Side-chain changes in a minibinder against GlnR

The target was the transcription regulator GlnR N-terminal domain-containing protein from Mycobacteriales.

Target sequence: MDLLLLTADPNPESVLPSLSLLAHNVRVAPTEVSSLMEAGNADVALVDARADLAAARGLCRLLGSTGSSVPVAAVLTEGGLVAVNADWGIDEFLLPGTGPAELDARLRLLVVRTRGVAAEETSGKVTLGSWSSTRGRTPRDCVDVPST

Starting minibinder: SNEEEAARYEAEERQLRRNIKELARALEKRIRERGASESDVRRYEKYRRAMERMIEEYREMRARYQ

Modelled complex:
């Protein structure tokens, strides 16, 4: 699978060393907003959150905010785990020391979960999707005052 | 203190505005190099809107501490 790793580390292999034992294509980009323009071609976005939690959270929030089909995983130290919450908008977290079998399994499951959601959106024939076709009322439905 | 919290939220807002400009420049570069694609513009617009929502969130948080 194709992975986009967002990191400022001069040695990107140190972020998730077990990746070198897996047969994935890894692209490395800076931890910058401009790198988000490259995310659409990746199967998974990995955000290095080991050193700068605030920058990583910002990138994760942006990646997750678009309803994108690209799942987001944050790489965190154990100490950084206390800072993670729903505001990050991530689909998974990883520790740098995760083993190759665990890492590969988490990446595969992550992609499957996200593609399942995207497939439902594309199909439009999923029963739950039919129930939510209108998404509820809009402000315009509540207020359309005649000009009388 | 309330002043320190408000300053922190203001700094986050400024950073988000810089980020929007950076993303716009990245889109312009892609247009120059490869021509405009609808998906590139749509991706830019999605991230820009997300950042504008975050700016408003930080403005609301800052107002609570002023």
């Amino acid at each position: 699978m194709d992975l986009l790793l967002l990191t400022a580390d001069p040695n990107p292999e140190s972020v998730l060393p077990s990746l070198s034992l897996l047969a994935h294509n890894v692209r490395v980009a800076p931890t910058e907003v401009s790198s988000l323009m490259e995310a659409g071609n990746a199967d998974v976005a990995l955000v290095d959150a080991r050193a700068d939690l605030a920058a990583a959270r910002g990138l994760c929030r942006l990646l997750g905010s678009t309803g994108s089909s690209v799942p987001v995983a944050a790489v965190l130290t154990e100490g950084g785990l206390v800072a993670v919450n729903a505001d990050w908008g991530i689909d998974e977290f990883l520790l740098p020391g995760t083993g190759p079998a665990e890492l590969d399994a988490r990446l595969r499951l992550l992609v499957v979960r996200t593609r399942g959601v995207a497939a439902e959106e594309t199909s439009g024939k999923v029963t739950l999707g039919s129930w939510s076709s209108t998404r509820g009322r809009t402000p315009r439905d509540c207020v359309d005052v005649p000009s009388t | 203190s309330n002043e320190e919290e408000a300053a922190r939220y203001e700094a986050e807002e400024r950073q988000l505005r810089r980020n929007i400009k950076e993303l716009a420049r990245a889109l312009e570069k892609r247009i120059r190099e490869r021509g405009a694609s609808e998906s590139d513009v749509r991706r830019y617009e999605k991230y820009r809107r997300a950042m504008e929502r975050m700016i408003e969130e930080y403005r609301e948080m800052r107002a609570r501490y002023q």

Every structure and binding effect described here was predicted by computation, not measured.

Trial 1 made the changes E22M/L23Y in the binder's first helix. E22 lay near the target's like-charged E32, and L23 rested against the target's V33 and M37. The variant was a far poorer predicted binder, and the starting design remained the current lead. No reliable bound arrangement emerged. Tyrosine may have been too bulky for the leucine's place, although E22M could also have contributed.

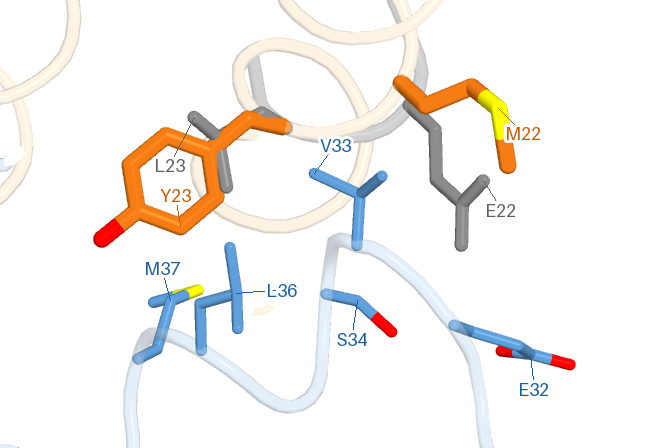
E22M/L23Y near target E32, V33, S34, L36 and M37, with old side chains in gray, new ones in orange and target residues in blue. The close-ups each come from a single predicted structure, whose polar contacts are dashed; a bond that most other predictions lack is treated as absent in the text.

Trial 2 combined R30F/M54Y. Binder R30, in the first helix, touched target M37 and formed a salt bridge with E38, while M54, in the second, lay against target R61 and L62. This gave a better predicted binder, which became the current lead. F30 kept the M37 contact, Y54 met R61, and the binder's R34 took over the bridge to E38. Aromatic rings can pack well against methionine and arginine, so either change may have helped.

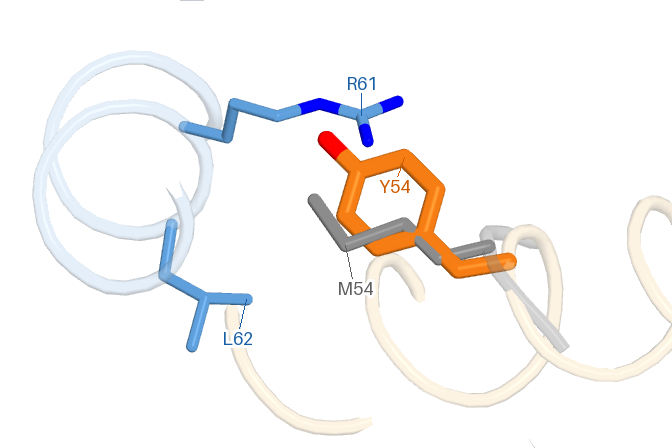
M54Y beside target R61 and L62.

Trial 3 introduced A24H/L27F in the first helix. A24 had no lasting contact with the target, and L27 touched its M37. The result was a better predicted binder, and both changes were carried forward. H24 stayed clear of the target, F27 lay against M37, and binder R43 reached target T66. Another ring around the methionine is a plausible explanation, though L27F was not tested alone.

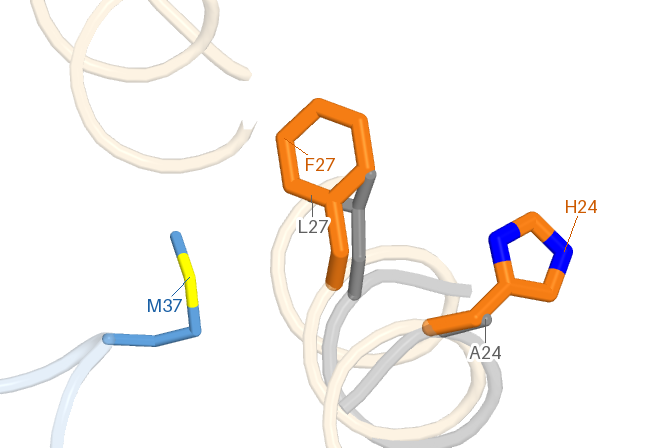
A24H/L27F with target M37.

Trial 4 tested Y47S/M51E in the second helix. Y47 sat against the target's L36, L62 and T66, and M51 against its L62. The pair made a far poorer predicted binder and was dropped. The complex could not be modelled with confidence. Losing a large ring and placing a charge beside leucine probably undermined the hydrophobic contact.

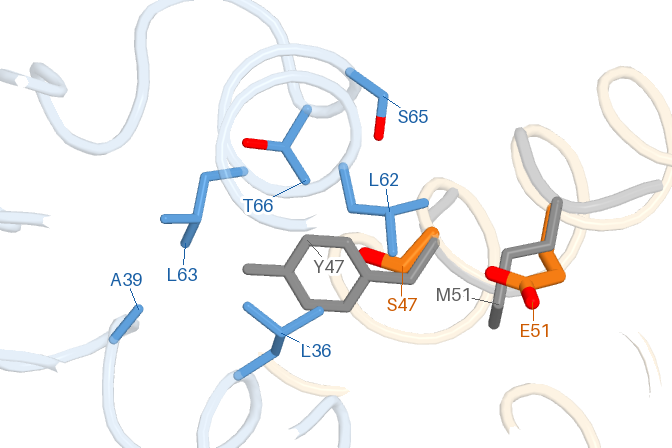
Y47S/M51E laid onto the earlier design's pose, with target L36, A39, L62, L63, S65 and T66.

In trial 5, N19D/Y54M altered the binder's contacts with target V33 and R61, respectively. This variant was a poorer predicted binder than the current lead. D19 still touched V33, and M54 met both R61 and L62. Methionine may have covered the arginine less well than a flat ring, but this trial could not separate that from the new charge at position 19.

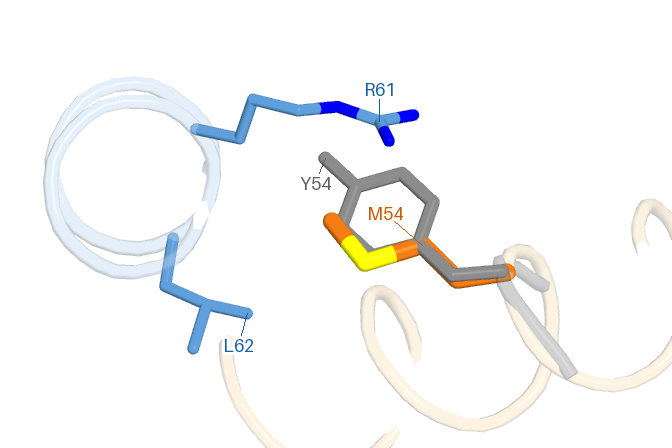
Y54M next to target R61 and L62.

Trial 6 changed only K21P, at a first-helix position with no regular target contact. It yielded a better predicted binder and became the current lead. P21 did not engage the target either, but binder Y47 gained a hydrogen bond to the backbone of target L36, and binder E22 left target S34. Proline usually disturbs a helix and may have adjusted this one's shape, but its own contacts do not explain the gain.

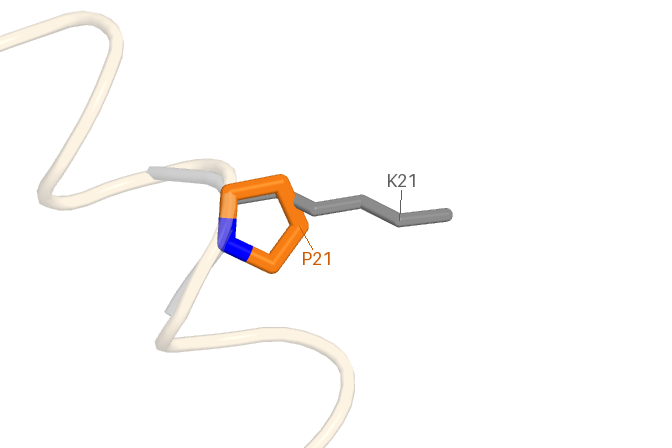
K21P, with no target residue close enough to be drawn.

Trial 7 paired F30I/Y47S. Binder F30 lay against target M37, and Y47 touched target L36, L62 and T66 while bonding to the L36 backbone. A poorer predicted binder resulted. I30 still met M37, but S47 only grazed L36 and T66. Among other shifts, binder F27 lost M37, binder R34 lost its bridge to target E38, and binder R8 approached the like-charged target R57. Serine was probably too small to replace the tyrosine, though F30I may have shared the cost.

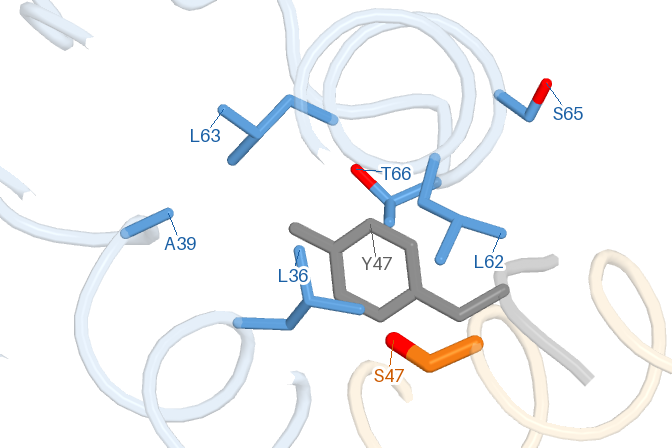
Y47S among target L36, A39, L62, L63, S65 and T66.

Trial 8 made the single change R43Y in the second helix, where the arginine touched G40 in a target loop. The variant proved a far poorer predicted binder. Y43 kept G40 and added target T66, so the contacts do not account for the decline. The site may prefer a flexible, charged side chain to a rigid ring.

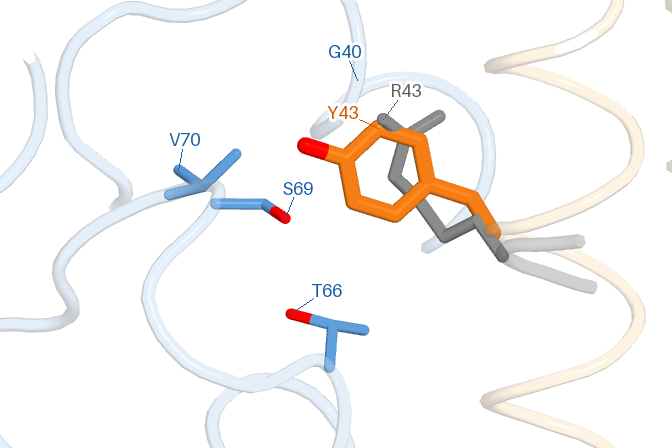
R43Y near target G40, T66, S69 and V70.

Trial 9 applied F30R/D40A. Binder F30 rested on target M37, which D40, in the second helix, only brushed. Together they produced a far poorer predicted binder. R30 formed a hydrogen bond to the M37 backbone, A40 remained marginal, and binder Y47 lost its bond to target L36. A polar bond was perhaps a weak substitute for a ring covering methionine, although D40A was not tested separately.

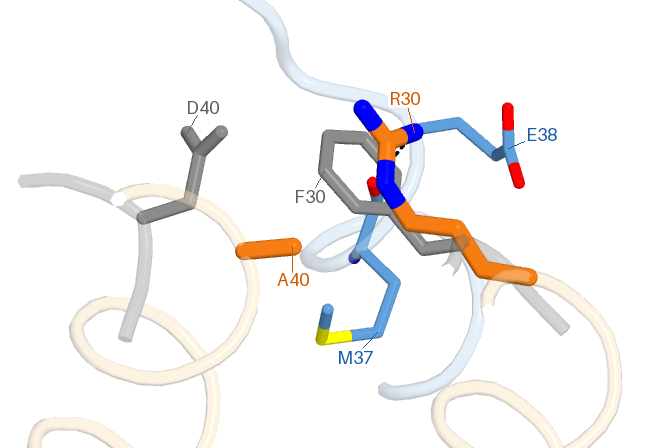
F30R/D40A with target M37 and E38.

Trial 10 brought in F27D/K46L. Binder F27 touched target M37, while K46, in the second helix, lay along target T66 and hydrogen-bonded to its backbone. The design was a far poorer predicted binder, with no trustworthy placement on the target. Aspartate suits a nonpolar methionine badly, and a leucine side chain cannot donate a hydrogen bond, so either change could have been responsible.

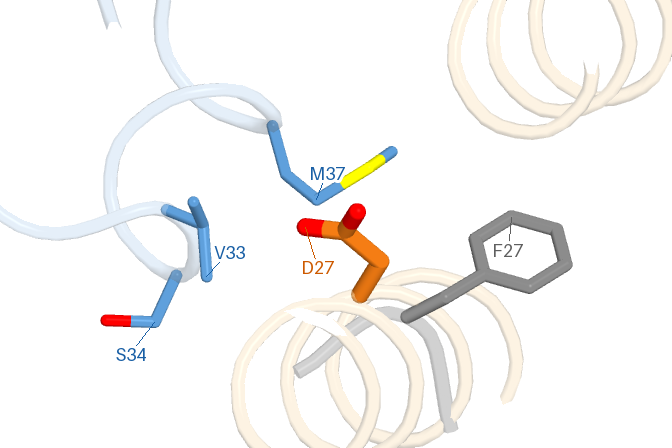
F27D laid onto the earlier design's pose, with target V33, S34 and M37.

Trial 11 tried E5I, near the start of the first helix and out of steady contact with the target. It was about as good a predicted binder as the current lead and was not kept. I5 also made no contact, which probably explains the indifference, though binder R43 slipped off target G40.

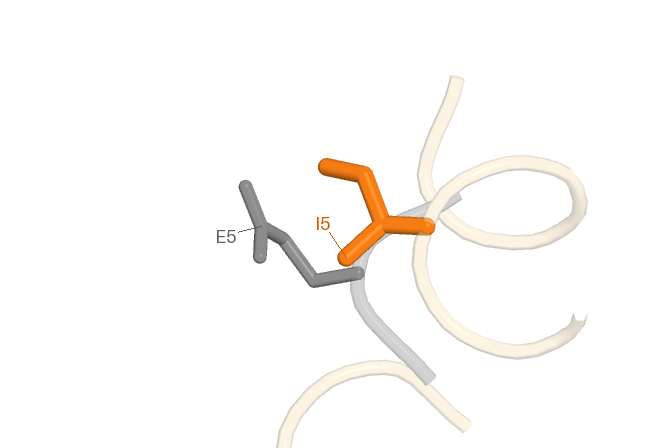
E5I, with no target residue near enough to be drawn.

Trial 12 examined Y58W in the second helix, where the tyrosine hydrogen-bonded to target R61. This change made a poorer predicted binder. W58 only skimmed the target's R57 and R61. The bulkier ring may have fitted awkwardly beside these arginines while offering little in return.

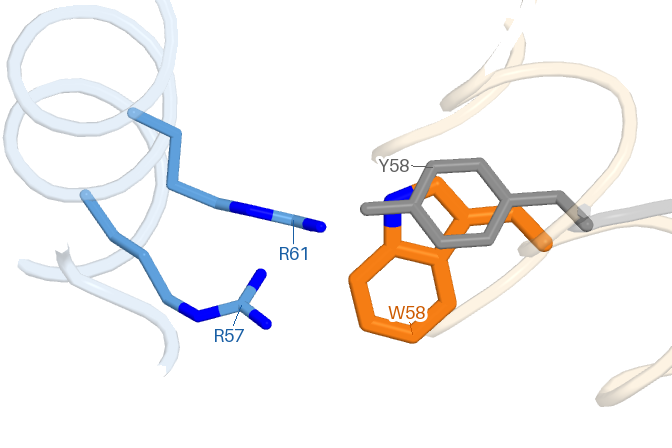
Y58W beside target R57 and R61.

Trial 13 joined R43P/Y58F, replacing the binder residues that touched target G40 and bonded to target R61. The outcome was a far poorer predicted binder, for which no dependable complex was found. Proline may have distorted the second helix where it faced the target, but the effect of removing the tyrosine's hydroxyl was not isolated.

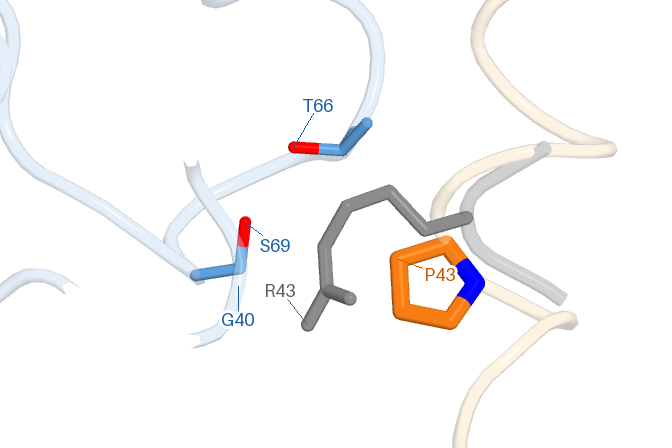
R43P laid onto the earlier design's pose, with target G40, T66 and S69.

Trial 14 reversed a charge with E22R. Binder E22 touched target V33 and sat close to the negative E32. The variant was neither a better nor a poorer predicted binder, and the current lead stood. R22 formed no salt bridge and only brushed V33. Binder L23 lost target V33 and M37, while binder M51 gained V33. Any relief of repulsion may have been offset by this rearranged packing.

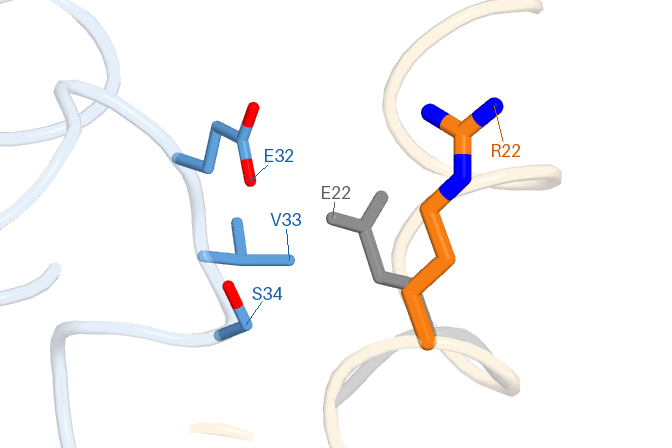
E22R near target E32, V33 and S34.

Trial 15 used N19H/F30L, at binder positions touching target V33 and M37, respectively. It gave a far poorer predicted binder. Both new residues kept those partners, but binder E22 moved away from target E32 and V33, and binder R34 lost its bridge to target E38. The first helix may have sat less well with a larger residue at 19, without the ring at 30, or both.

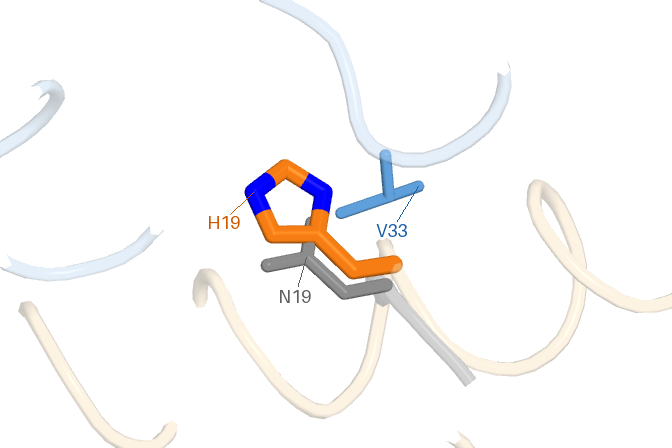
N19H against target V33.

Trial 16 made S39A/Y58N in the second helix. S39 had no persistent target contact, and Y58 hydrogen-bonded to target R61. The variant was a better predicted binder and took over as the current lead. Neither A39 nor N58 held a contact, so the tyrosine's bond was evidently dispensable. The contacts leave the gain unexplained, though alanine may have steadied the helix, or asparagine may have eased crowding.

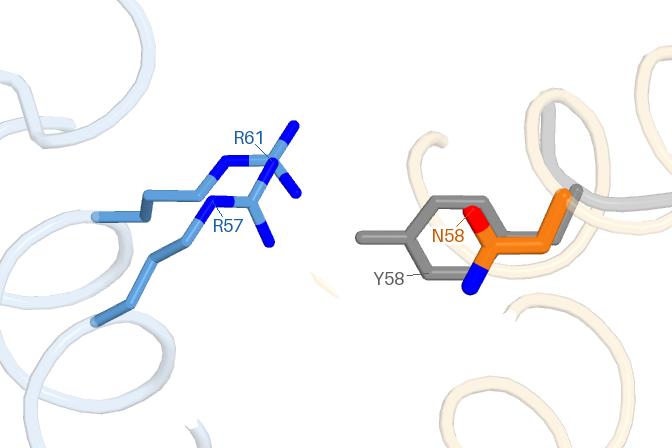
Y58N with target R57 and R61.

Trial 17 tested Y47V alone, at the binder position touching target L36, L62 and T66. The change left a far poorer predicted binder. V47 kept L36 and T66 but no longer reached L62. Being hydrophobic was apparently not enough. As the serine variants also suggested, this site seems to need a side chain large enough to span both leucines.

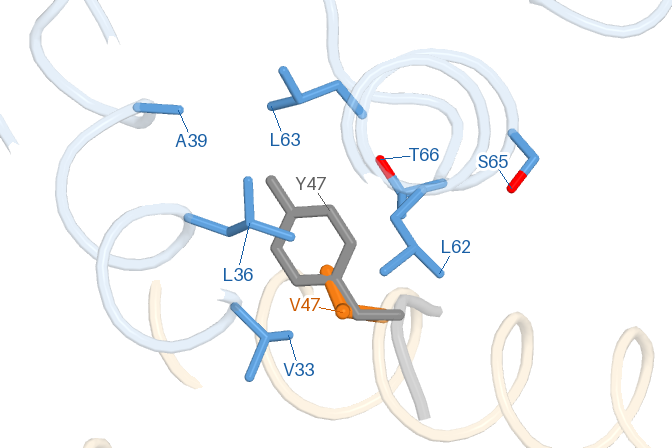
Y47V among target V33, L36, A39, L62, L63, S65 and T66.

Trial 18 combined E22Y/Y54L. Binder E22 lay by target E32 and V33, and Y54 rested on target R61 and L62. This was a far poorer predicted binder. Y22 touched V33 and L54 kept both partners, but the binder shifted on the target. Its M51 gained target V33 and its R53 bonded to the target S65 backbone, while its K46 lost the bond to T66 and its E57 the salt bridge to R61. Either change could have caused the move.

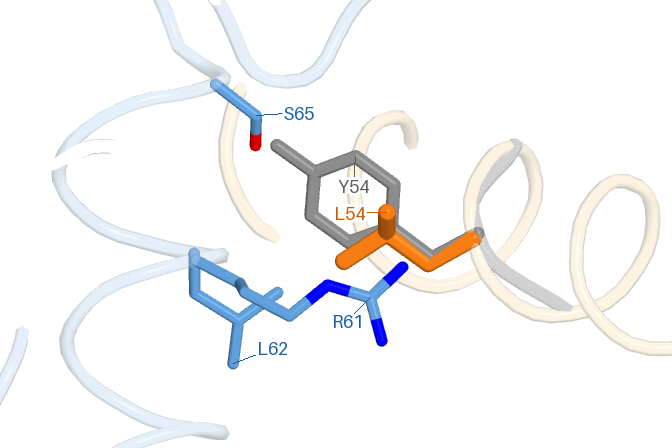
Y54L with target R61, L62 and S65, the old binder laid onto the new pose.

Trial 19 introduced N19D/K29R in the first helix. N19 touched target V33, and K29 had no stable contact. The variant was a comparable predicted binder and was not adopted. D19 still met V33, and R29 stayed off the target. Aspartate thus seemed tolerable at 19, which points to Y54M as the likelier cause of the decline in trial 5.

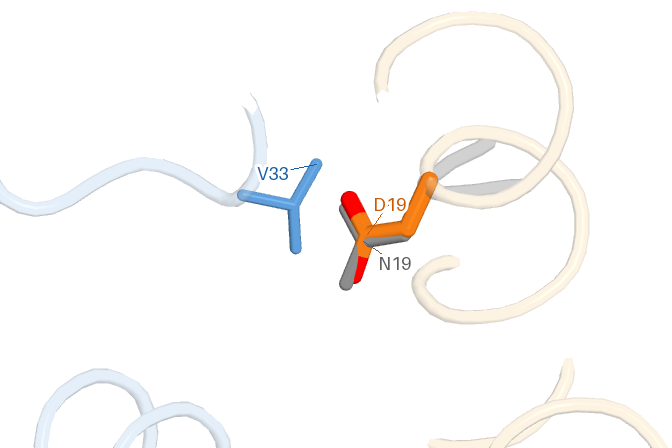
N19D beside target V33.

The best design came from trial 16 and carried K21P/A24H/L27F/R30F/S39A/M54Y/Y58N. It was a far better predicted binder than the starting design, with a confidently modelled interface.

Final minibinder: SNEEEAARYEAEERQLRRNIPELHRAFEKFIRERGASEADVRRYEKYRRAMERYIEENREMRARYQ

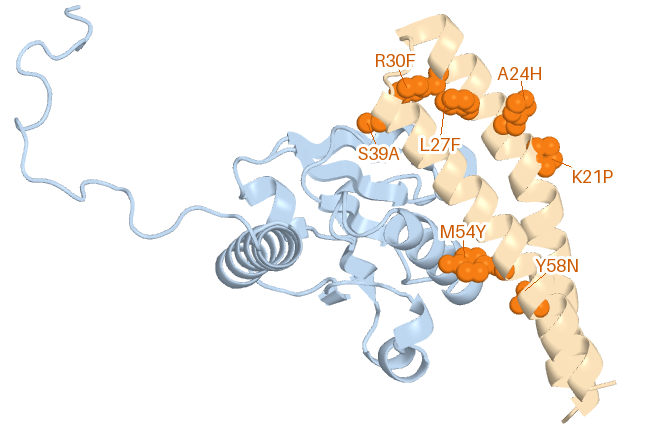
The whole final complex, with the target in pale blue, the binder in pale orange and side chains that differ from the start as orange spheres.

For this target, the predictions favor a binder that covers two helical patches with large, mostly aromatic side chains. Target V33 and M37 were covered by binder L23, with F27, F30 and Y44 also around the methionine. Target L36, L62 and T66 were spanned by binder Y47, the position with the clearest need for size. Binder M51 added nonpolar contact with L62, and Y54 lay over R61 and L62, where designs with tyrosine fared better than those with methionine or leucine. Apart from Y47, these preferences rest on paired changes or on modelled contacts alone.

Around this core, the predictions favor keeping the binder's charged residues: R34 paired with target E38, E12 with target R57 and R61, E57 with R61, K46 bonded to the T66 backbone, and R43 against G40. They argue against shrinking binder position 47, putting charges at 27, 30 or 51, and placing tyrosine or proline at 43 or tryptophan at 58. Position 58 did not need to touch the target, and changes away from the interface, such as K21P, could still improve predicted binding.